User: The target is the HTH-type transcriptional activator AllS from Halomonadaceae: MFMIQPQWLRTFETLVESGSFTRAAERLDLTQAAVSQHIKHLETRLGQLLLRQSRSLELTRLAMLCLTINRSCGSPISVYSSA

The starting binder is a nanobody: QVQLVESGGGLVQPGGSLRLSCAASGSDFSVYSRGWYRQAPGKQRELVAHIALRGTTNYADSVKGRFTISRDNAKNTVYLQMNSLKPEDTAVYYCNEARVRITDDGWPTESDVDSWGQGTQVTVSS

A model of the two together, with the target as the first chain:
Amino acid sequence: MFMIQPQWLRTFETLVESGSFTRAAERLDLTQAAVSQHIKHLETRLGQLLLRQSRSLELTRLAMLCLTINRSCGSPISVYSSA
Amino acid sequence: QVQLVESGGGLVQPGGSLRLSCAASGSDFSVYSRGWYRQAPGKQRELVAHIALRGTTNYADSVKGRFTISRDNAKNTVYLQMNSLKPEDTAVYYCNEARVRITDDGWPTESDVDSWGQGTQVTVSS
Repeated sequence: MFMIQPQWLRTFETLVESGSFTRAAERLDLTQAAVSQHIKHLETRLGQLLLRQSRSLELTRLAMLCLTINRSCGSPISVYSSA
Repeated sequence: QVQLVESGGGLVQPGGSLRLSCAASGSDFSVYSRGWYRQAPGKQRELVAHIALRGTTNYADSVKGRFTISRDNAKNTVYLQMNSLKPEDTAVYYCNEARVRITDDGWPTESDVDSWGQGTQVTVSS
């Protein structure tokens, strides 16, 4: 099954807006481990969304495109048109 | 080239209010977070307020309830409404933009800033 669960996208959006795994977990009523798993599921389907920096994680260009046009994260055709 | 221009600073009495503006040009406003830092003489620059891509705000404890950050995407402008000003708020205020970062406490660090404005002086004195 190659479908992206809507809850994974919601988790990623909440992570970006709140700025931390802890705050996102609190807002979603999930554990930090669950938040991390949702991000891993997304990255398995879409490619890398977060880049490790020394003290933080930076969003990739793919992640930023997904957040600005929302539906492109869940659609292979939208990914082509974004490029 | 991103250019950030602050305005709205000045001299004000304790208890007064000021509204700072930060206009941006040359960037895609929708993909950056924005913030206001301040630096008092002889002190380190500190983050005062931060607004995320979709409007989530965060404030330093010292200004919570007194300062409000907002953004107008159509004008590429971020505002800082400063009420109930105190002498301790005296500083040069800088706006910034940064690519979105995920940190331990959700509070971005100065090293994550991509661009700075030139600064606007705020002086709170009798």

Where do they meet?

Advisor: The binder's CDR2 sits against the target helix bearing E13 and E17. CDR3 runs between the target's G19 loop and its strand from L57 to L59, while CDR1 touches helical M64. Numbering is sequential along each chain, with no antibody scheme. All structures and effects on binding here come from computation, not experiment.

User: The first mutant changes I to T at position 102 in CDR3. The isoleucine packs against target L15, G19, S20, F21 and L57, and pairs backbones with L57. Is this predicted to favour binding?

Advisor: No, it is predicted to be strongly unfavourable, so the starting design remains the running best. The mutant has no reliable docked position. Threonine is probably too small and polar for this largely hydrophobic patch.

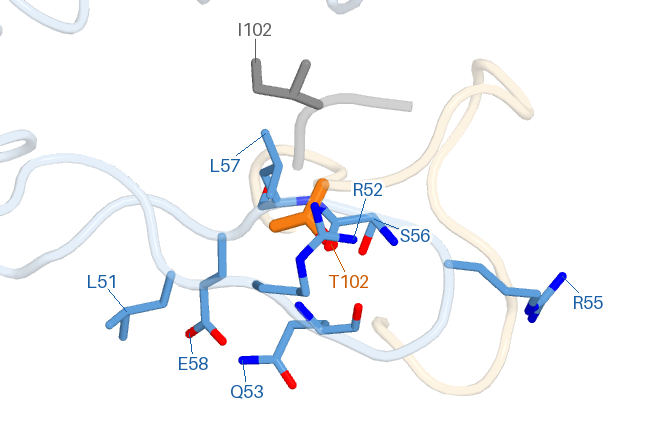
I to T at position 102, overlaid on the earlier pose near target S56, L57 and E58, with the old side chain gray, the new one orange and target residues blue. These views use one predicted model apiece and draw its polar contacts as dashes; the text goes by what most predictions agree on, which may be fewer bonds.

User: Binder G55 in CDR2 only grazes target E17. True or false: G to H at position 55 boosts predicted affinity.

Advisor: True, predicted affinity goes up, and this becomes the running best. The H55 backbone hydrogen-bonds to E17, binder L53 gains packing on target V16, and binder T56 bonds to target R27. Replacing flexible glycine may settle the whole loop.

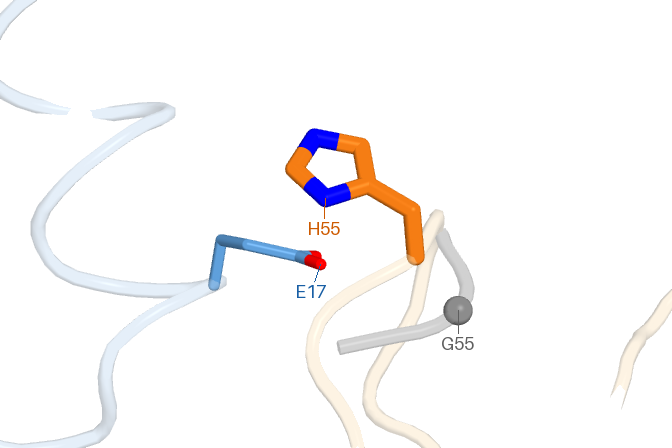
G to H at position 55, beside target E17.

User: Binder A52 in CDR2 rests against target E17. Classify the predicted effect of A to V at position 52 on binding.

Advisor: Sharply decreased in the prediction, so alanine stays. No convincing complex emerges, which suggests there is no room for a branched side chain so close to the helix.

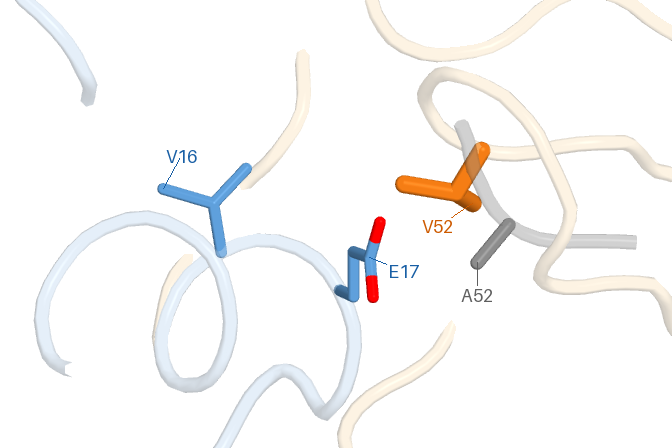
A to V at position 52, near target V16 and E17.

User: Binder R101 in CDR3 packs against and hydrogen-bonds to target S56, and forms a salt bridge with E58. Evaluate R to M at position 101.

Advisor: Predicted affinity decreases, and arginine is kept. Methionine lies against S56 and E58 but makes neither polar bond, so length alone apparently cannot replace arginine's charged tip.

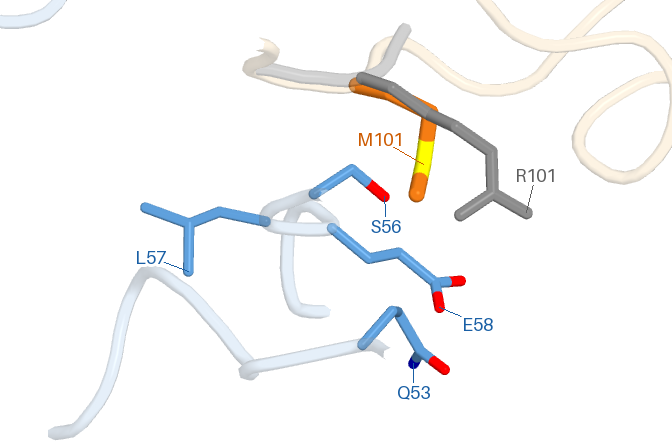
R to M at position 101, with target Q53, S56, L57 and E58.

User: Next come R to H at position 54 and T to H at position 103. Binder R54 packs on target E17, bonds to it through its backbone, and hydrogen-bonds to the L67 backbone. Binder T103 pairs backbones with target G19. Is the pair favourable?

Advisor: No, it is predicted to be unfavourable, and neither is kept. H54 holds E17 but loses L67, while H103 keeps G19 and adds packing on target S56. Shorter reach at 54 may be the cost, though the mutations are not separated.

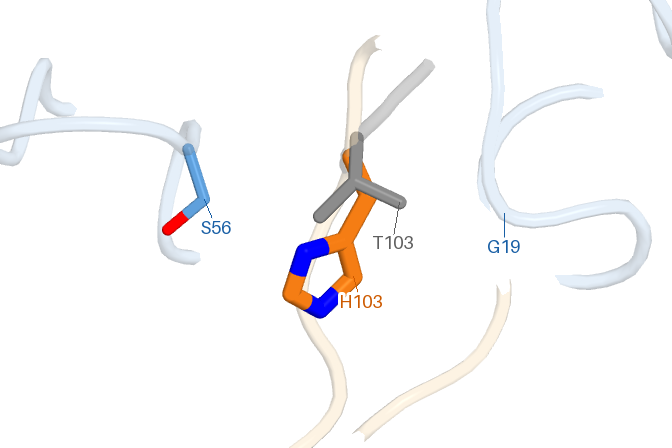
T to H at position 103, with target G19 and S56.

User: Binder R101 holds target S56 and E58, while G106 in CDR3 skims S18, G19, S20 and R23. True or false: R to K at position 101 with G to N at position 106 raises predicted affinity.

Advisor: False; predicted affinity goes down, and the running best stands. Lysine keeps the E58 salt bridge but loses S56, and N106 only brushes R23. Binder I102 trades packing on target S20 and L57 for L50, so either mutation may be shifting CDR3.

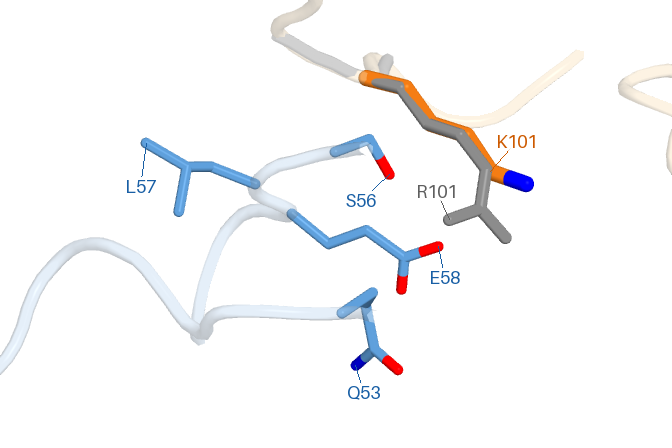
R to K at position 101, with target Q53, S56, L57 and E58.

User: Binder R54 still touches target E17 and L67. Classify the effect of R to N at position 54 alone.

Advisor: Predicted binding is greatly decreased, so arginine remains. The binder finds no dependable placement. Asparagine may be too short to cover E17 as a larger side chain can.

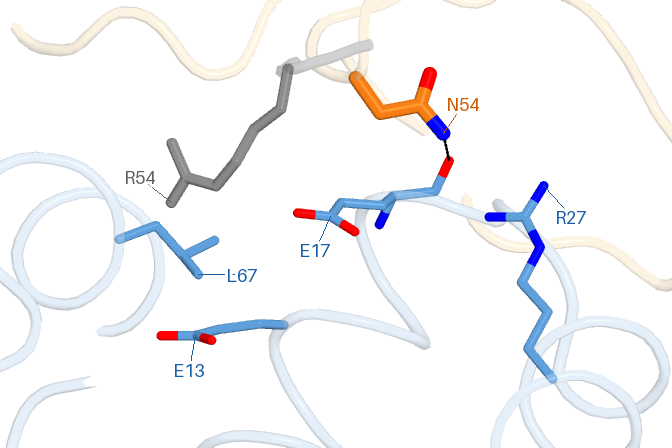
R to N at position 54, with target E13, E17, R27 and L67.

User: Binder S33 in CDR1 has no consistent contact with the target. Evaluate S to R at position 33.

Advisor: Predicted affinity increases, making this the running best. Arginine reaches target V16, E17, S18 and G19, but only lightly. Its positive charge may suit E17 and the carbonyls at the helix end, though such faint contacts don't establish the cause.

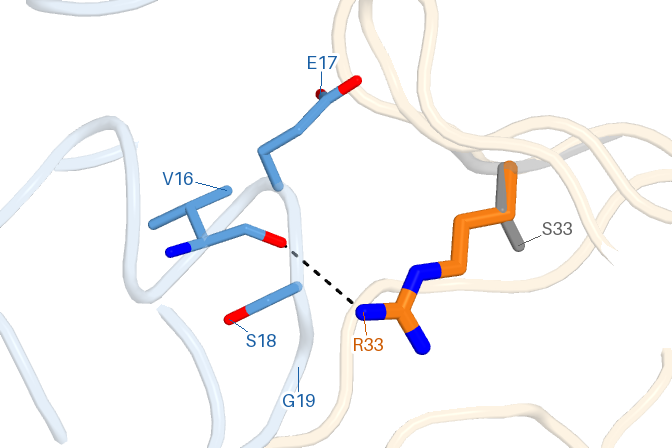
S to R at position 33, near target V16, E17, S18 and G19.

User: Binder R54 now engages target E17 through packing, a backbone hydrogen bond and a salt bridge. Is R to Y at position 54 favourable?

Advisor: It is predicted to be neutral, and the running best keeps arginine. Tyrosine gives up the salt bridge but retains the packing and backbone bond. In this setting, a large ring seems an adequate substitute.

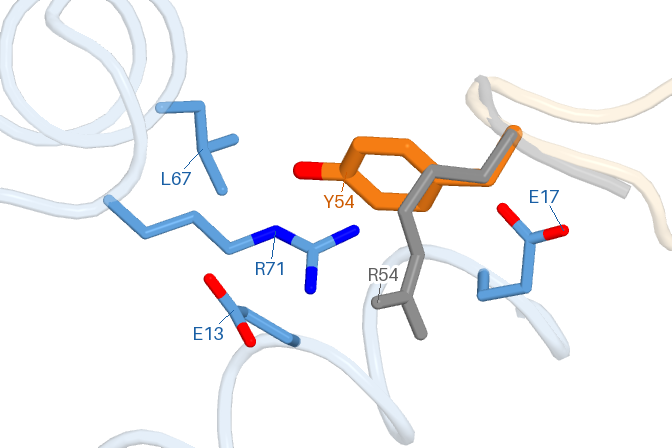
R to Y at position 54, with target E13, E17, L67 and R71.

User: Binder G106 lightly touches target S18 to S20, and R23. True or false: G to S at position 106 boosts predicted affinity.

Advisor: False; predicted affinity falls, so glycine stays. Serine makes no lasting contact, binder R101 loses packing on target S56, and I102 loses it on L57. The asparagine mutant also disturbs these residues, suggesting that CDR3 needs glycine's flexibility here.

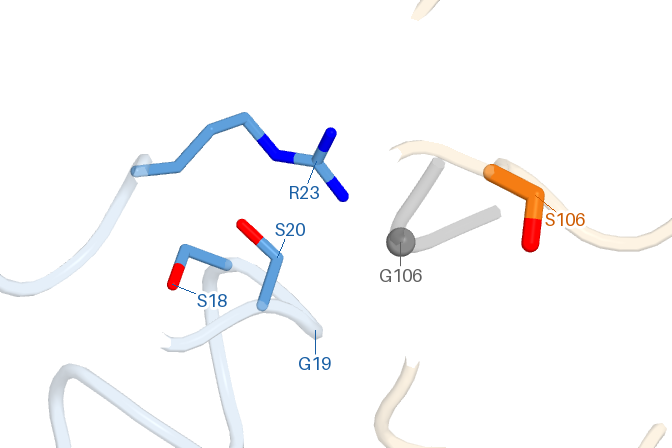
G to S at position 106, near target S18, G19, S20 and R23.

User: Binder V31 in CDR1 packs on target M64, and the D105 backbone in CDR3 bonds to target R23. Classify V to Q at position 31 together with D to F at position 105.

Advisor: Predicted binding is much decreased, and both are dropped. Q31 still meets M64, but F105 merely grazes S20 and R23, and binder T56 loses its bond to target R27. Removing an acid near R23 could hurt, as could a polar group against methionine; the pair leaves this unresolved.

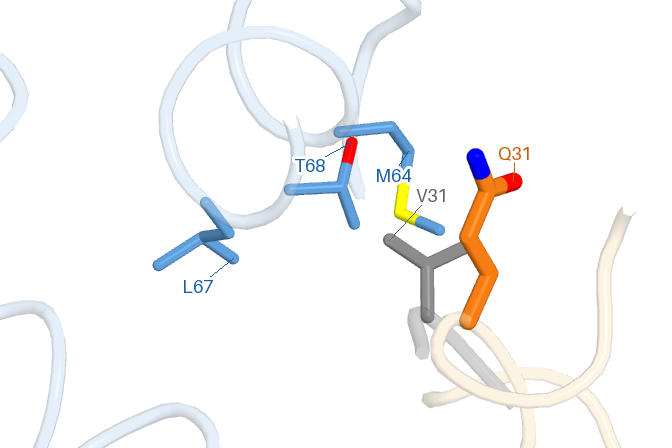
V to Q at position 31, with target M64, L67 and T68.

User: Binder I102 occupies the patch around target L15, F21 and L57. Evaluate I to F at position 102.

Advisor: Predicted affinity decreases, so isoleucine is retained. The ring keeps the L57 backbone pairing and reaches target V16, L50 and L59, while binder D104 gains a backbone bond to S20. However, binder V100 loses target V16 and T56 loses its R27 bond. The extra bulk probably displaces other parts of the binder.

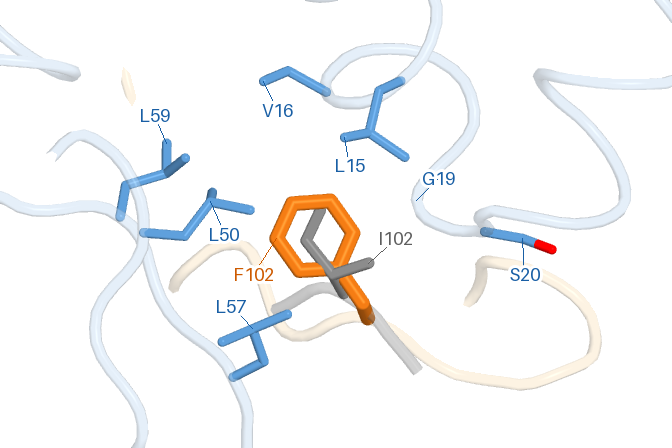
I to F at position 102, among target L15, V16, G19, S20, L50, L57 and L59.

User: With isoleucine in that same patch, is I to N at position 102 favourable?

Advisor: No, the prediction is very unfavourable, and the running best is unchanged. As with threonine, no trustworthy binding arrangement appears. Burying a polar amide among leucines and phenylalanine is likely costly.

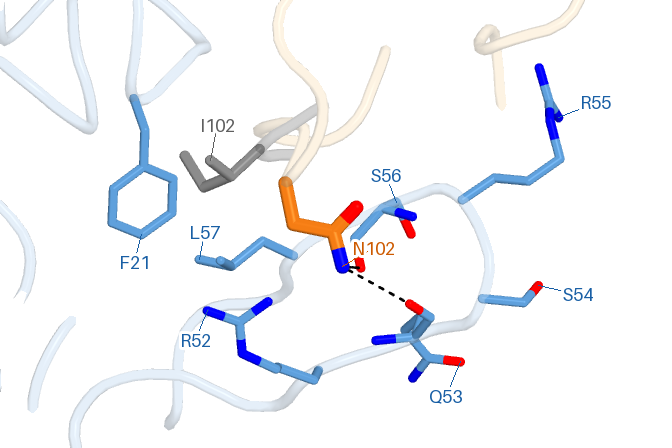
I to N at position 102, near target F21, S56 and L57.

User: Binder R34 in CDR1 has no stable target contact, and W107 in CDR3 just brushes target R23. True or false: R to Y at position 34 with W to E at position 107 raises predicted affinity.

Advisor: True, predicted affinity rises, and both enter the running best. E107 forms a salt bridge with R23, while Y34 stays off the target. The binder's G106 backbone also bonds to R23, and its D28 packs against and hydrogen-bonds to target T68. Charge pairing is a plausible reason, but Y34 may contribute indirectly.

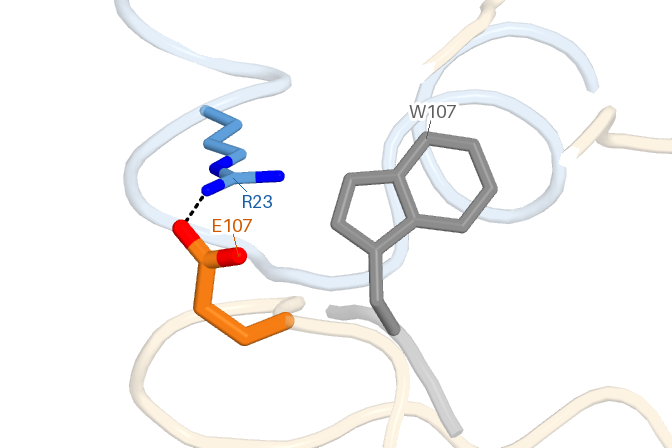
W to E at position 107, beside target R23.

User: Binder S30 in CDR1 grazes target T68. R54 holds target E17 and now forms a salt bridge with E13. Classify S to L at position 30 combined with R to Y at position 54.

Advisor: Predicted binding is heavily decreased, so neither carries forward. L30 packs on T68, and Y54 keeps E17 while lying against target E13, L67 and R71. The E13 salt bridge disappears, along with binder D28's hold on T68 and G106's bond to R23. Tyrosine alone is neutral in the earlier design, so leucine or the changed setting may be responsible.

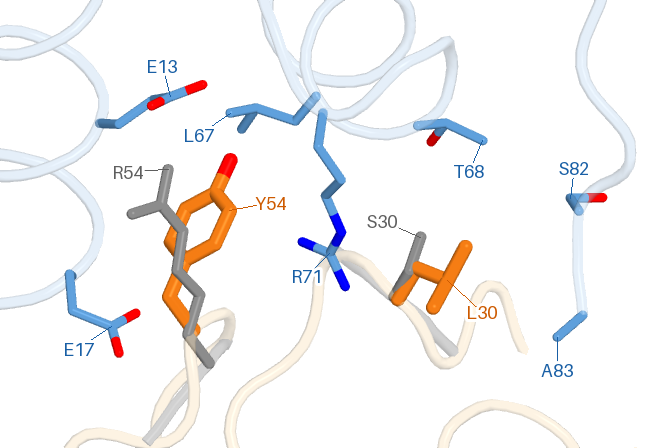
R to Y at position 54 and S to L at position 30, with target E13, E17, L67, T68 and R71.

User: Binder S30 lies close to target T68, and the H55 backbone bonds to E17. Evaluate S to L at position 30 with H to G at position 55.

Advisor: Predicted affinity decreases, and the running best holds. L30 again packs on T68 as binder D28 loses it, hinting that they compete. G55 keeps the E17 bond, but binder L53 leaves target V16, consistent with histidine shaping the loop. Either mutation could account for the drop.

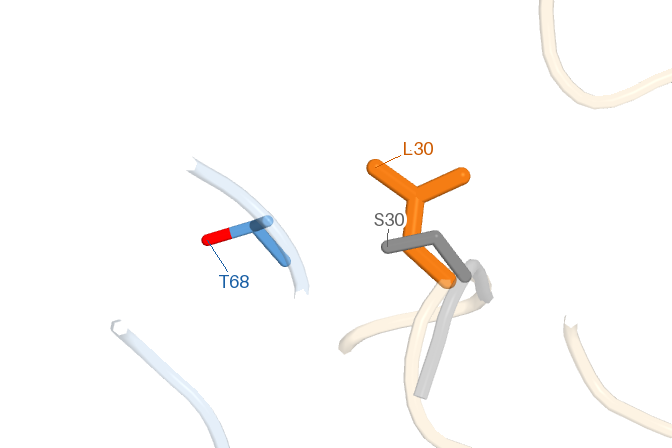
S to L at position 30, beside target T68.

User: Binder S30 barely reaches target T68, while R99 in CDR3 packs on target E58 and forms a salt bridge with it. Is S to T at position 30 with R to K at position 99 favourable?

Advisor: It is predicted to be neither favourable nor harmful, and is not adopted. T30 only skims T68, and K99 only skims E58. The lost salt bridge may matter little because binder R101 also pairs with E58.

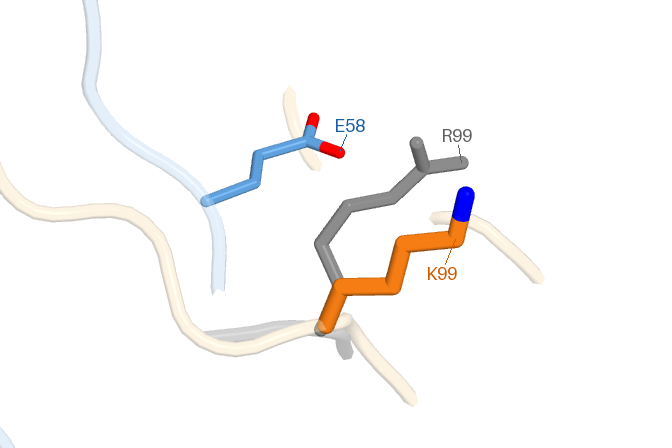
R to K at position 99, beside target E58.

User: Binder A52 still sits against target E17. True or false: A to L at position 52 boosts predicted affinity.

Advisor: False; predicted affinity drops steeply, and alanine stays. Leucine loses the E17 packing and just brushes V16. Binder R33 loses a hydrogen bond to the V16 backbone, D28 moves from target T68 to a salt bridge with R61, and L53 meets T68. As with valine, crowding is the likely cause, here apparently shifting the binder.

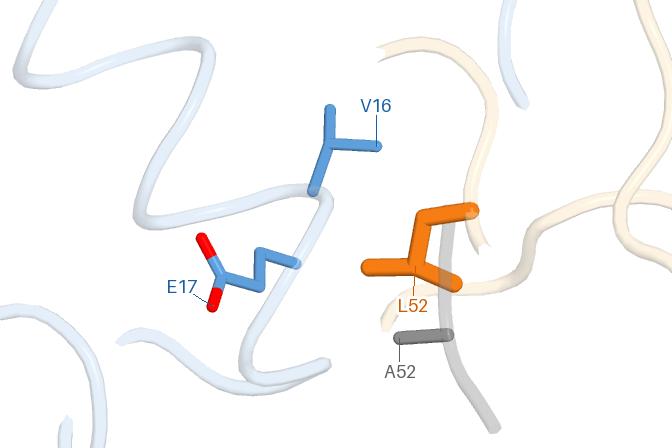
A to L at position 52, near target V16 and E17.

User: Which design is best overall?

Advisor: The one carrying S to R at position 33, R to Y at position 34, G to H at position 55 and W to E at position 107. It is predicted to bind far better than the start, with a confidently modelled interface.

Its sequence is: QVQLVESGGGLVQPGGSLRLSCAASGSDFSVYRYGWYRQAPGKQRELVAHIALRHTTNYADSVKGRFTISRDNAKNTVYLQMNSLKPEDTAVYYCNEARVRITDDGEPTESDVDSWGQGTQVTVSS

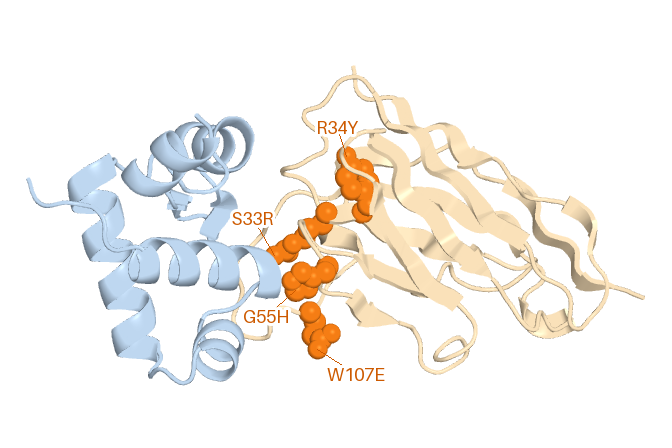
The whole final complex, with the target pale blue, the binder pale orange and side chains that differ from the start as orange spheres.

User: What does this target want from a binder?

Advisor: The predictions favour a medium-sized hydrophobic side chain, isoleucine, at binder position 102, against target L15, F21 and L57. Backbone bonds from binder 102 to L57 and 103 to G19 hold it on either side.

Around target E17, they favour a tiny alanine at binder 52, a large residue at 54, most dependably arginine, and histidine at 55, with T56 hydrogen-bonding alongside. Arginine at 33 reaches the neighbouring V16 backbone.

At the edges, they favour complementary charges: binder R101 facing target E58, and E107, introduced together with Y34, facing R23. Glycine suits position 106, and a small residue at 30 seems to leave D28 room to meet target T68.

They disfavour polar or bulkier residues at 102, branched ones at 52, a short one at 54 and loss of charge at 101. New packing that displaces existing contacts is also best avoided.